The surface that the binder covered on its target, a DUF86 domain-containing protein, was largely helical, with a patch of aromatic and aliphatic side chains lying between a basic edge and an acidic one. The binder was a 64-residue minibinder that met this surface with two helices. All structures and binding effects described here were predicted by computation, and none was measured at the bench.

Target sequence: MFNEVYQYSLETILEHIKVCNKRFSEIKEPSDFIATEYGHILLDAIVTRLQAVGENLKNIFRKHTILEEKYPEIEWNKIIRFRDFISHHYEMLDYEIVFEIGKNHLPKLQTVIEEELKRCSNV

Starting binder sequence: SEVEEYVESLYWLADITAGIISRAKRSAREARRAGDRRAQRYYERLARRLERTKRNFLELAASQ

Modelled complex:
């Protein structure tokens, strides 16, 4: 039986990812982040949502190890600690890296979160 | 430990950056072959900037 707090945390993570993707849909290439003031605003909004994803994952991992056990292909601890990096070294975070994370890493995470939520619903 | 996990995240960021560098270098070569000197210089500069970023992650990791 799945914990309702666990399920709520996964839903919260998914919502942050969806908002992040909506912001990314306005970006065709990495340089769009710095081409205009609006691009800079989108960059900051995306980073904030990525930070929130890491925070919520950290909270899950305090009580549950099932995500790492079921989905060892995901770099869970690295994602969680990326939130710590943002908090201390935001100025080192290149917009090219944010674009890469959103394009090539976030979809993998989204798929896993969606799959786990389906399992919670099927119980 | 938290310090060890933080260092691993810095290596993870360095690996991500290395992937971007590799693609930028490939794009520079493709631009050179196509005779597109503006694109070639763009990707070469991008690769150099990200090499510095990657070094910063690794230096920060080493300082922990």
């Amino acid at each position: 039986m799945f914990n309702e707090v666990y399920q709520y945390s996964l839903e919260t993570i998914l919502e942050h990812i969806k908002v992040c993707n909506k912001r990314f849909s306005e970006i065709k290439e990495p340089s769009d982040f710095i081409a205009t003031e609006y691009g800079h605003i989108l960059l900051d909004a995306i980073v904030t949502r990525l930070q929130a994803v890491g925070e919520n994952l950290k909270n899950i991992f305090r009580k549950h190890t099932i995500l790492e056990e079921k989905y060892p292909e995901i770099e869970w601890n690295k994602i969680i600690r990326f939130r710590d990096f943002i908090s201390h070294h935001y100025e080192m975070l290149d917009y090219e890296i944010v674009f890469e994370i959103g394009k090539n890493h976030l979809p993998k995470l989204q798929t896993v979160i969606e799959e786990e939520l389906k399992r919670c619903s099927n119980v | 430990s938290e310090v060890e996990e933080y260092v691993e995240s810095l290596y993870w960021l360095a690996d991500i950056t290395a992937g971007i560098i590799s693609r930028a270098k490939r794009s520079a070569r493709e631009a050179r072959r196509a005779g597109d000197r503006r694109a070639q210089r763009y990707y070469e500069r991008l690769a150099r900037r990200l090499e510095r970023t990657k070094r910063n992650f690794l230096e920060l990791a080493a300082s922990q």

Helix 1 of the binder ran from the target's K78 and R81, across F82 and F85, to E100. Helix 2 lay against the target's H89, M92 and the stretch from D94 to I97. Each variant was built on the working design, meaning the best design up to that point.

## R49Y

R49, on binder helix 2, formed a salt bridge with the target's D94 and both hydrogen-bonded to and rested against Y95. The R49Y variant was evaluated, and the predicted effect was severely detrimental. No reliable placement on the target emerged, so its contacts could not be read. Tyrosine lacks a positive charge, and losing the pairing with D94 was a plausible cause.

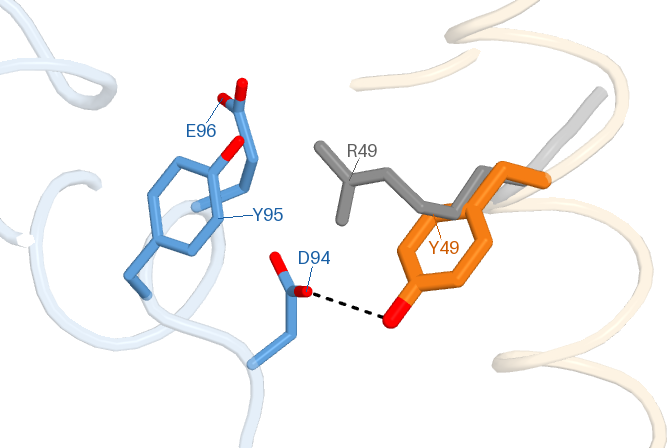
R49Y, with the old side chain in gray, the new one in orange, and target residues D94, Y95 and E96 in blue. Only one of the repeated predictions is pictured each time, with dashes for its possible hydrogen bonds; the discussion ignores those that don't recur across predictions.

## Y6F+Y42D

On helix 1, Y6 lay against the target's D84 and F85 and hydrogen-bonded to H89, while Y42 on helix 2 only grazed S31 and E96. Modelled in complex with the target, Y6F+Y42D was seemingly a stronger binder, and it became the working design. F6 kept the packing without the hydrogen bond, and D42 made no lasting contact. The hydroxyl at position 6 thus appeared dispensable, although neither mutation could be credited separately.

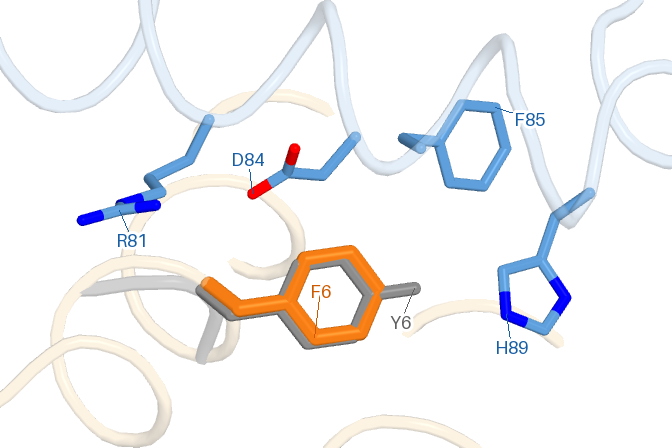
Y6F beside target residues R81, D84, F85 and H89.

## E2L

Near the start of helix 1, E2 rested against the target's R81. When placed in the working design, E2L shifted predicted binding unfavorably. The leucine scarcely reached R81, and binder S9 lost contact with K78, although F6 gained one with H89. An acidic side chain probably suited this basic edge better than a hydrocarbon did.

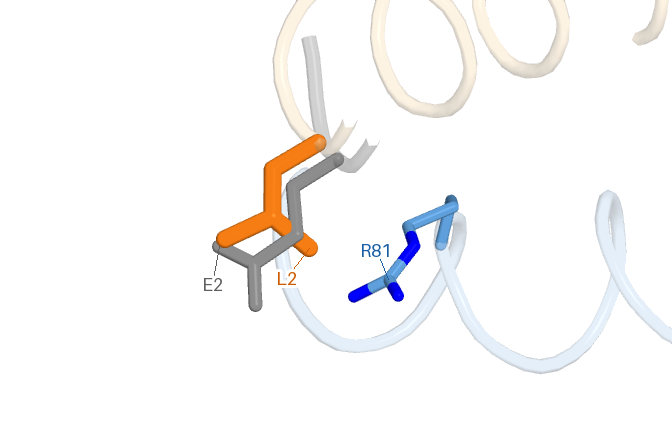
E2L beside the target's R81.

## L46R

L46, on helix 2, leaned on the target's E96. After L46R, the binder was predicted to hold the target about as tightly as the working design did, and leucine was retained. Both R46 and R49 now formed salt bridges with E96, while S9 lost its contact with the target's K78. Exposed ion pairs may have repaid little more than the cost of displacing water.

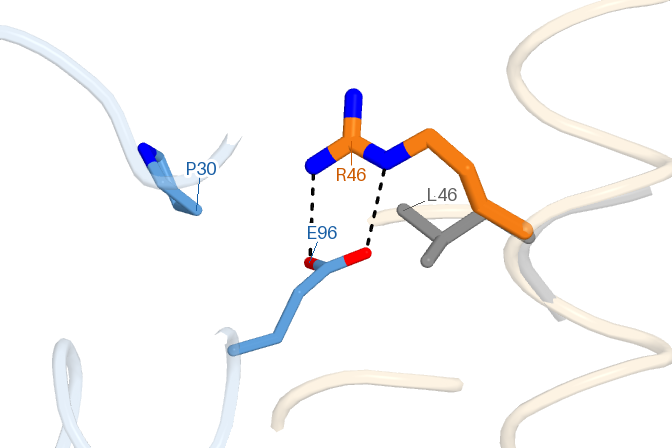
L46R with target residues P30 and E96.

## L10I

L10, on helix 1, sat against the target's F85. Predicted engagement of the target intensified with L10I, which was carried forward. Isoleucine itself only brushed F85, but binder L60 now packed against that ring. The branched side chain may have let the two helices settle differently around F85, making the benefit indirect.

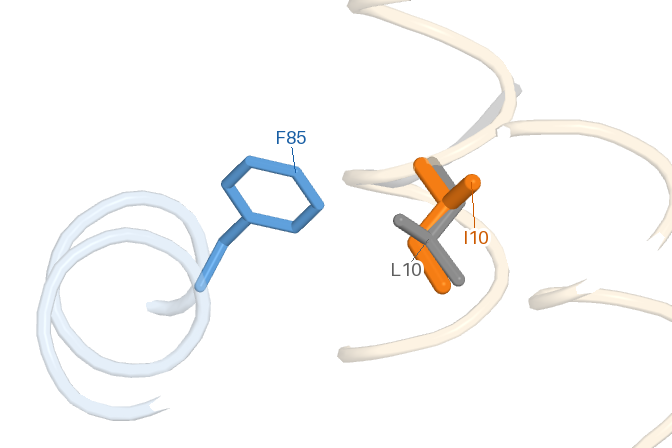
L10I beside the target's F85.

## F6Y+F57I

F6 contacted the target's D84 and F85, and F57 on helix 2 nestled among F85, M92 and I97. All told, F6Y+F57I was predicted to bind more weakly. The restored tyrosine kept the same packing partners, whereas I57 retained only a slight touch on I97. Binder W12 gained contact with H105. Removing the large ring from the hydrophobic patch was the likelier cause, though the pair did not isolate it.

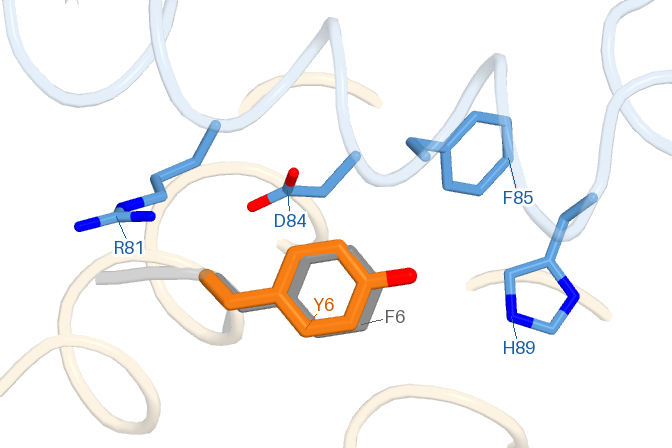
F6Y with target residues R81, D84, F85 and H89.

## L13M+I20F

Along helix 1, L13 packed against the target's F82 and F85, and I20 against E96, I97 and E100. The computed verdict on L13M+I20F was strongly detrimental, and the binder could not be placed with confidence. Flexible methionine may have fitted the aromatic pair poorly, or phenylalanine may have been too bulky at position 20.

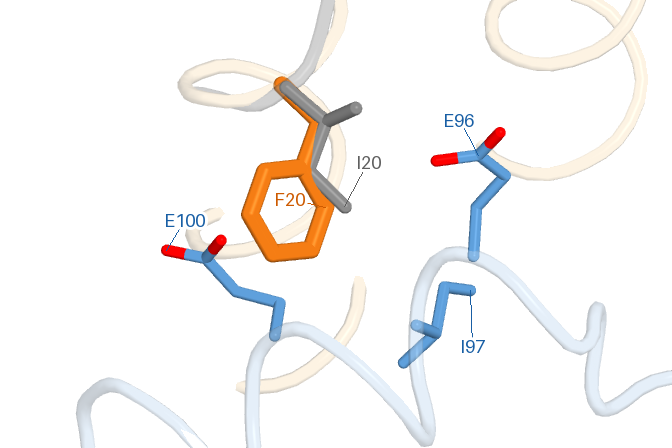
I20F, with the variant superimposed on the earlier design's pose, beside target residues E96, I97 and E100.

## S9A+R23I

S9 touched the target's K78 and R81, and R23, farther along helix 1, formed a salt bridge with E100. In the modelled complex, S9A+R23I seemed no different as a binder, and it was not adopted. A9 kept both neighbors, while I23 had no stable partner. Unless the two effects cancelled, neither the serine hydroxyl nor this salt bridge contributed much.

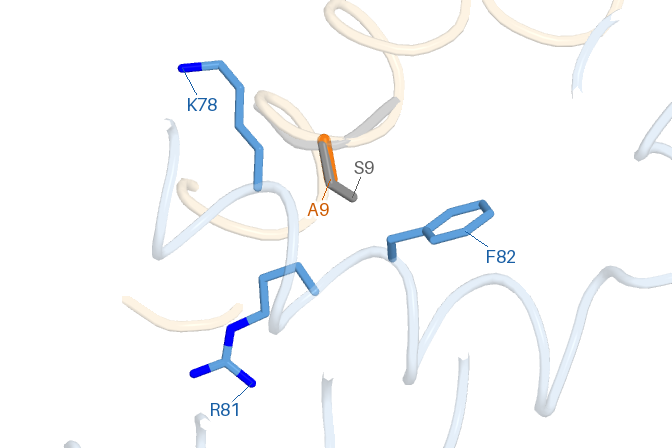
S9A with target residues K78, R81 and F82.

## L13W+R49K

L13 lay on the target's F82 and F85, and R49 engaged D94 and Y95. Introduced into the working design, L13W+R49K shifted predicted binding sharply for the worse, leaving no dependable bound arrangement. Tryptophan could have overfilled the space beside the two rings, and lysine, though still positive, lacks arginine's flat, multiply hydrogen-bonding head. Either or both could have been responsible.

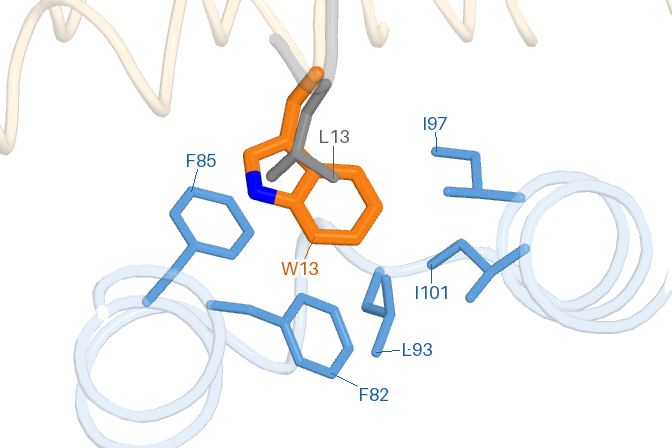
L13W among target residues F82, F85, L93, I97 and I101.

## L50Y

L50, on helix 2, packed against the target's loop residue D94 and the nearby E96. After L50Y, the binder was expected to hold on far more loosely than the working design did. Tyrosine kept both contacts and added a hydrogen bond to D94, and I10 closed on F85. However, binder E5, S9 and L46 lost their respective contacts with N77, K78 and E96. Losses on both helices suggested that the larger ring had displaced the binder as a whole.

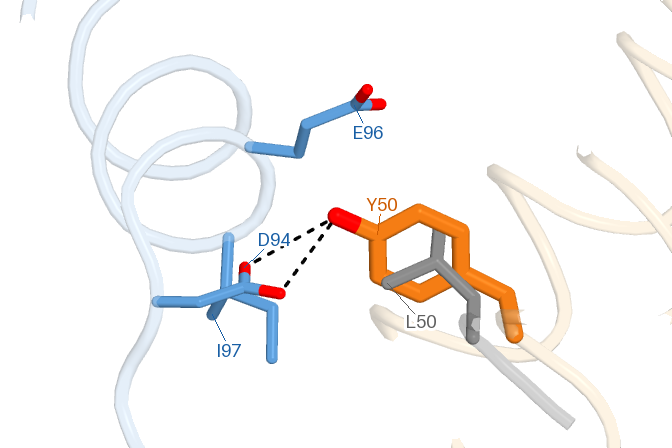
L50Y with target residues D94, E96 and I97.

## L60T

Near the end of helix 2, L60 touched the target's F85, H89 and M92. Computed engagement waned greatly with L60T. Threonine reached only H89, and firmer contact between I10 and F85 did not compensate. The shorter, more polar side chain probably left this end of the hydrophobic patch poorly covered.

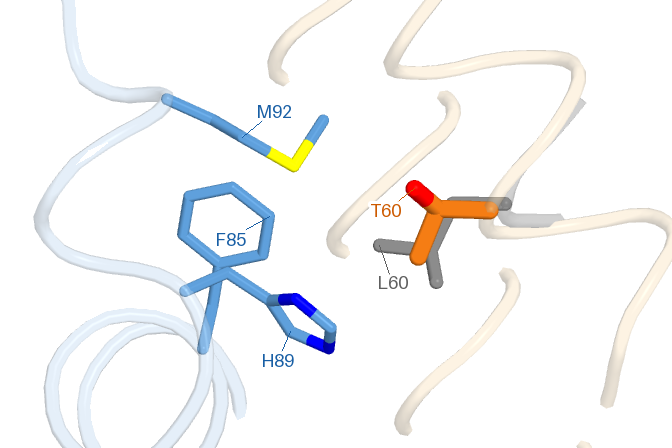
L60T with target residues F85, H89 and M92.

## S9Y

The binder's small S9 lay against the target's K78 and R81. Overall, S9Y was predicted to bind much more weakly. Tyrosine extended to F82 and F85, while binder F6 gained contact with H89, I10 with F85, and W12 hydrogen-bonded to E75. Against this, E2 parted from the target's R81, E5 from N77, and F6 from D84. The rigid ring may have reached the aromatic patch only by levering away the start of helix 1.

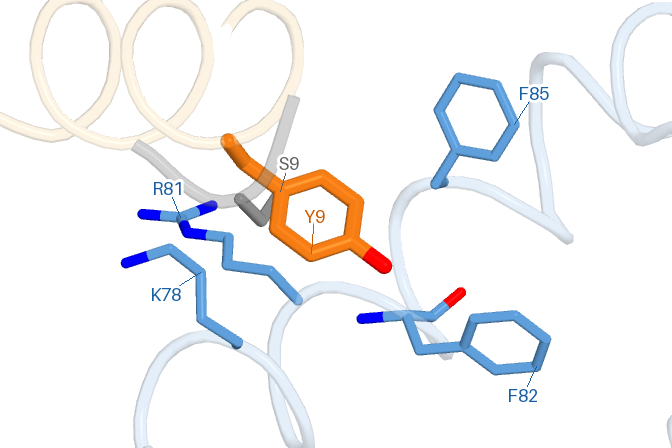
S9Y with target residues K78, R81, F82 and F85.

## S9M

S9M replaced the same serine, next to the target's K78 and R81. On evaluation, the predicted effect was beneficial, and the mutation joined the working design. Methionine reached the same four target residues as tyrosine had, but the contacts of E2, E5 and F6 survived. I10 settled against F85, and W12 exchanged F82 for H105. A slender, flexible side chain apparently filled space that serine and alanine left empty, without disturbing the helix.

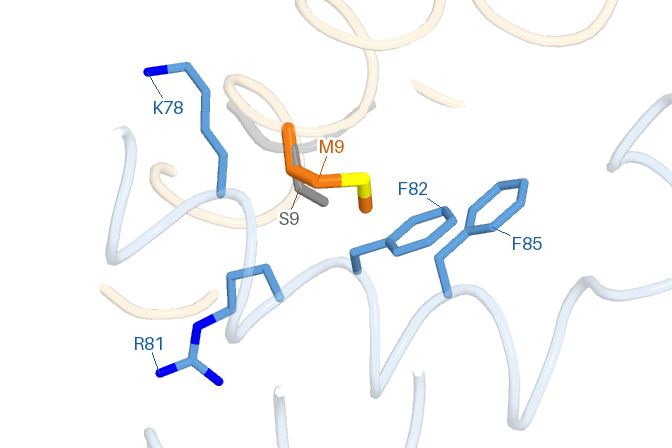
S9M with target residues K78, R81, F82 and F85.

## N56Q

N56, on helix 2, made only glancing contact with the target's M92. Modelled with the target, N56Q appeared to bind much as before, and it was not kept. Glutamine likewise just skimmed M92, suggesting that an extra methylene mattered little at this peripheral position.

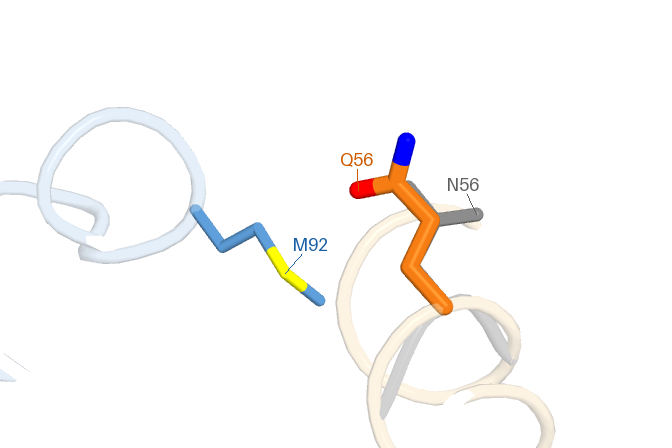
N56Q beside the target's M92.

## R49F+L50R

R49 held the target's D94 and Y95, and its neighbor L50 rested on D94 and E96. In the working design, R49F+L50R produced a large unfavorable shift in predicted binding. F49 lost Y95 and hardly met D94, whereas R50 formed salt bridges with D94 and E96. Binder L46 lost contact with E96, and W12 gained one with I101. Moving the positive charge along by one position seemingly could not replace the original arrangement, though the two mutations were not separated.

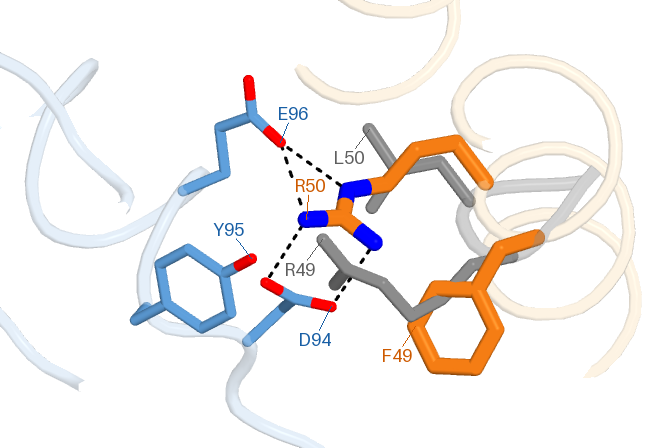
R49F+L50R with target residues D94, Y95 and E96.

## F57R

The binder's F57 sat among the target's F85, M92 and I97. After F57R, the predicted hold on the target was far looser than the working design's, and no trustworthy pose was found. The likely reason was the cost of putting a charge among nonpolar side chains, added to the loss of the ring's packing.

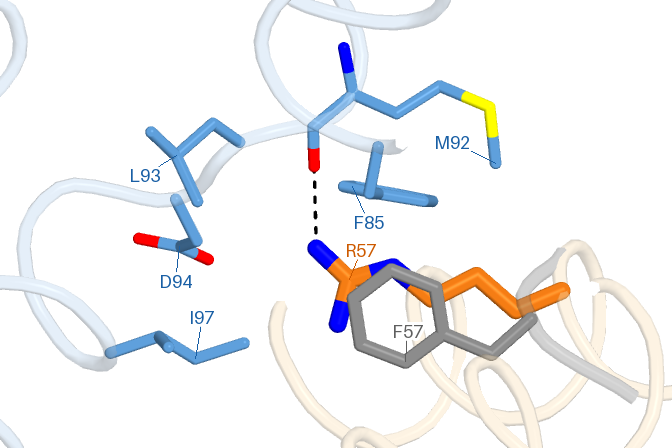
F57R among target residues F85, M92, L93, D94 and I97.

## The resulting design and the target's preferences

The best design carried Y6F+S9M+L10I+Y42D. It was predicted to bind far better than the starting design, and its interface was modelled with confidence.

Final binder sequence: SEVEEFVEMIYWLADITAGIISRAKRSAREARRAGDRRAQRDYERLARRLERTKRNFLELAASQ

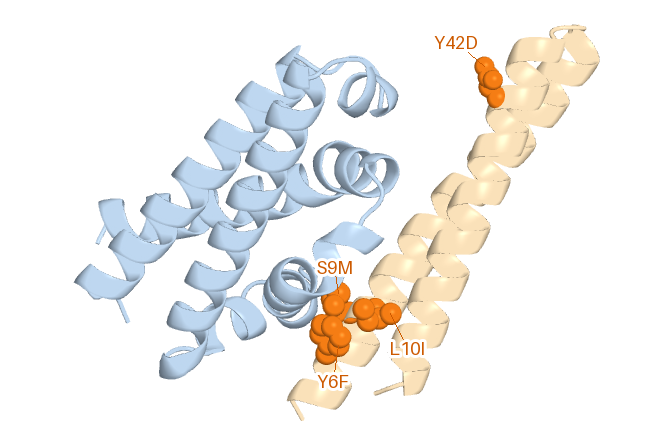
The whole final complex, with the target in pale blue, the binder in pale orange, and side chains that differ from the start as orange spheres.

The predictions favored well-fitted nonpolar cover over the target's F82, F85, M92 and I97, supplied by binder F6, M9, I10, L13, F57 and L60. Shape mattered within this group. Position 9 favored flexible methionine over serine or tyrosine, position 10 isoleucine over leucine, and position 60 leucine over threonine. Position 57 fared best with phenylalanine. The cases for F6, L13 and the nearby I20 were less direct, because these positions changed only in double mutants.

At the edges, the predictions favored acidic E2 beside the target's R81, and R49 against D94 and Y95, with compact L50 next to it. By contrast, variants that added a salt bridge at position 46, removed one at position 23 or lengthened the side chain at position 56 changed predicted binding little.

The changes to avoid, on this computed evidence, were tyrosine at positions 9 and 50, loss of the arginine at 49, and charged or short polar side chains over the hydrophobic patch. New contacts alone did not ensure better predicted binding, and they appeared most useful when the rest of the interface stayed seated.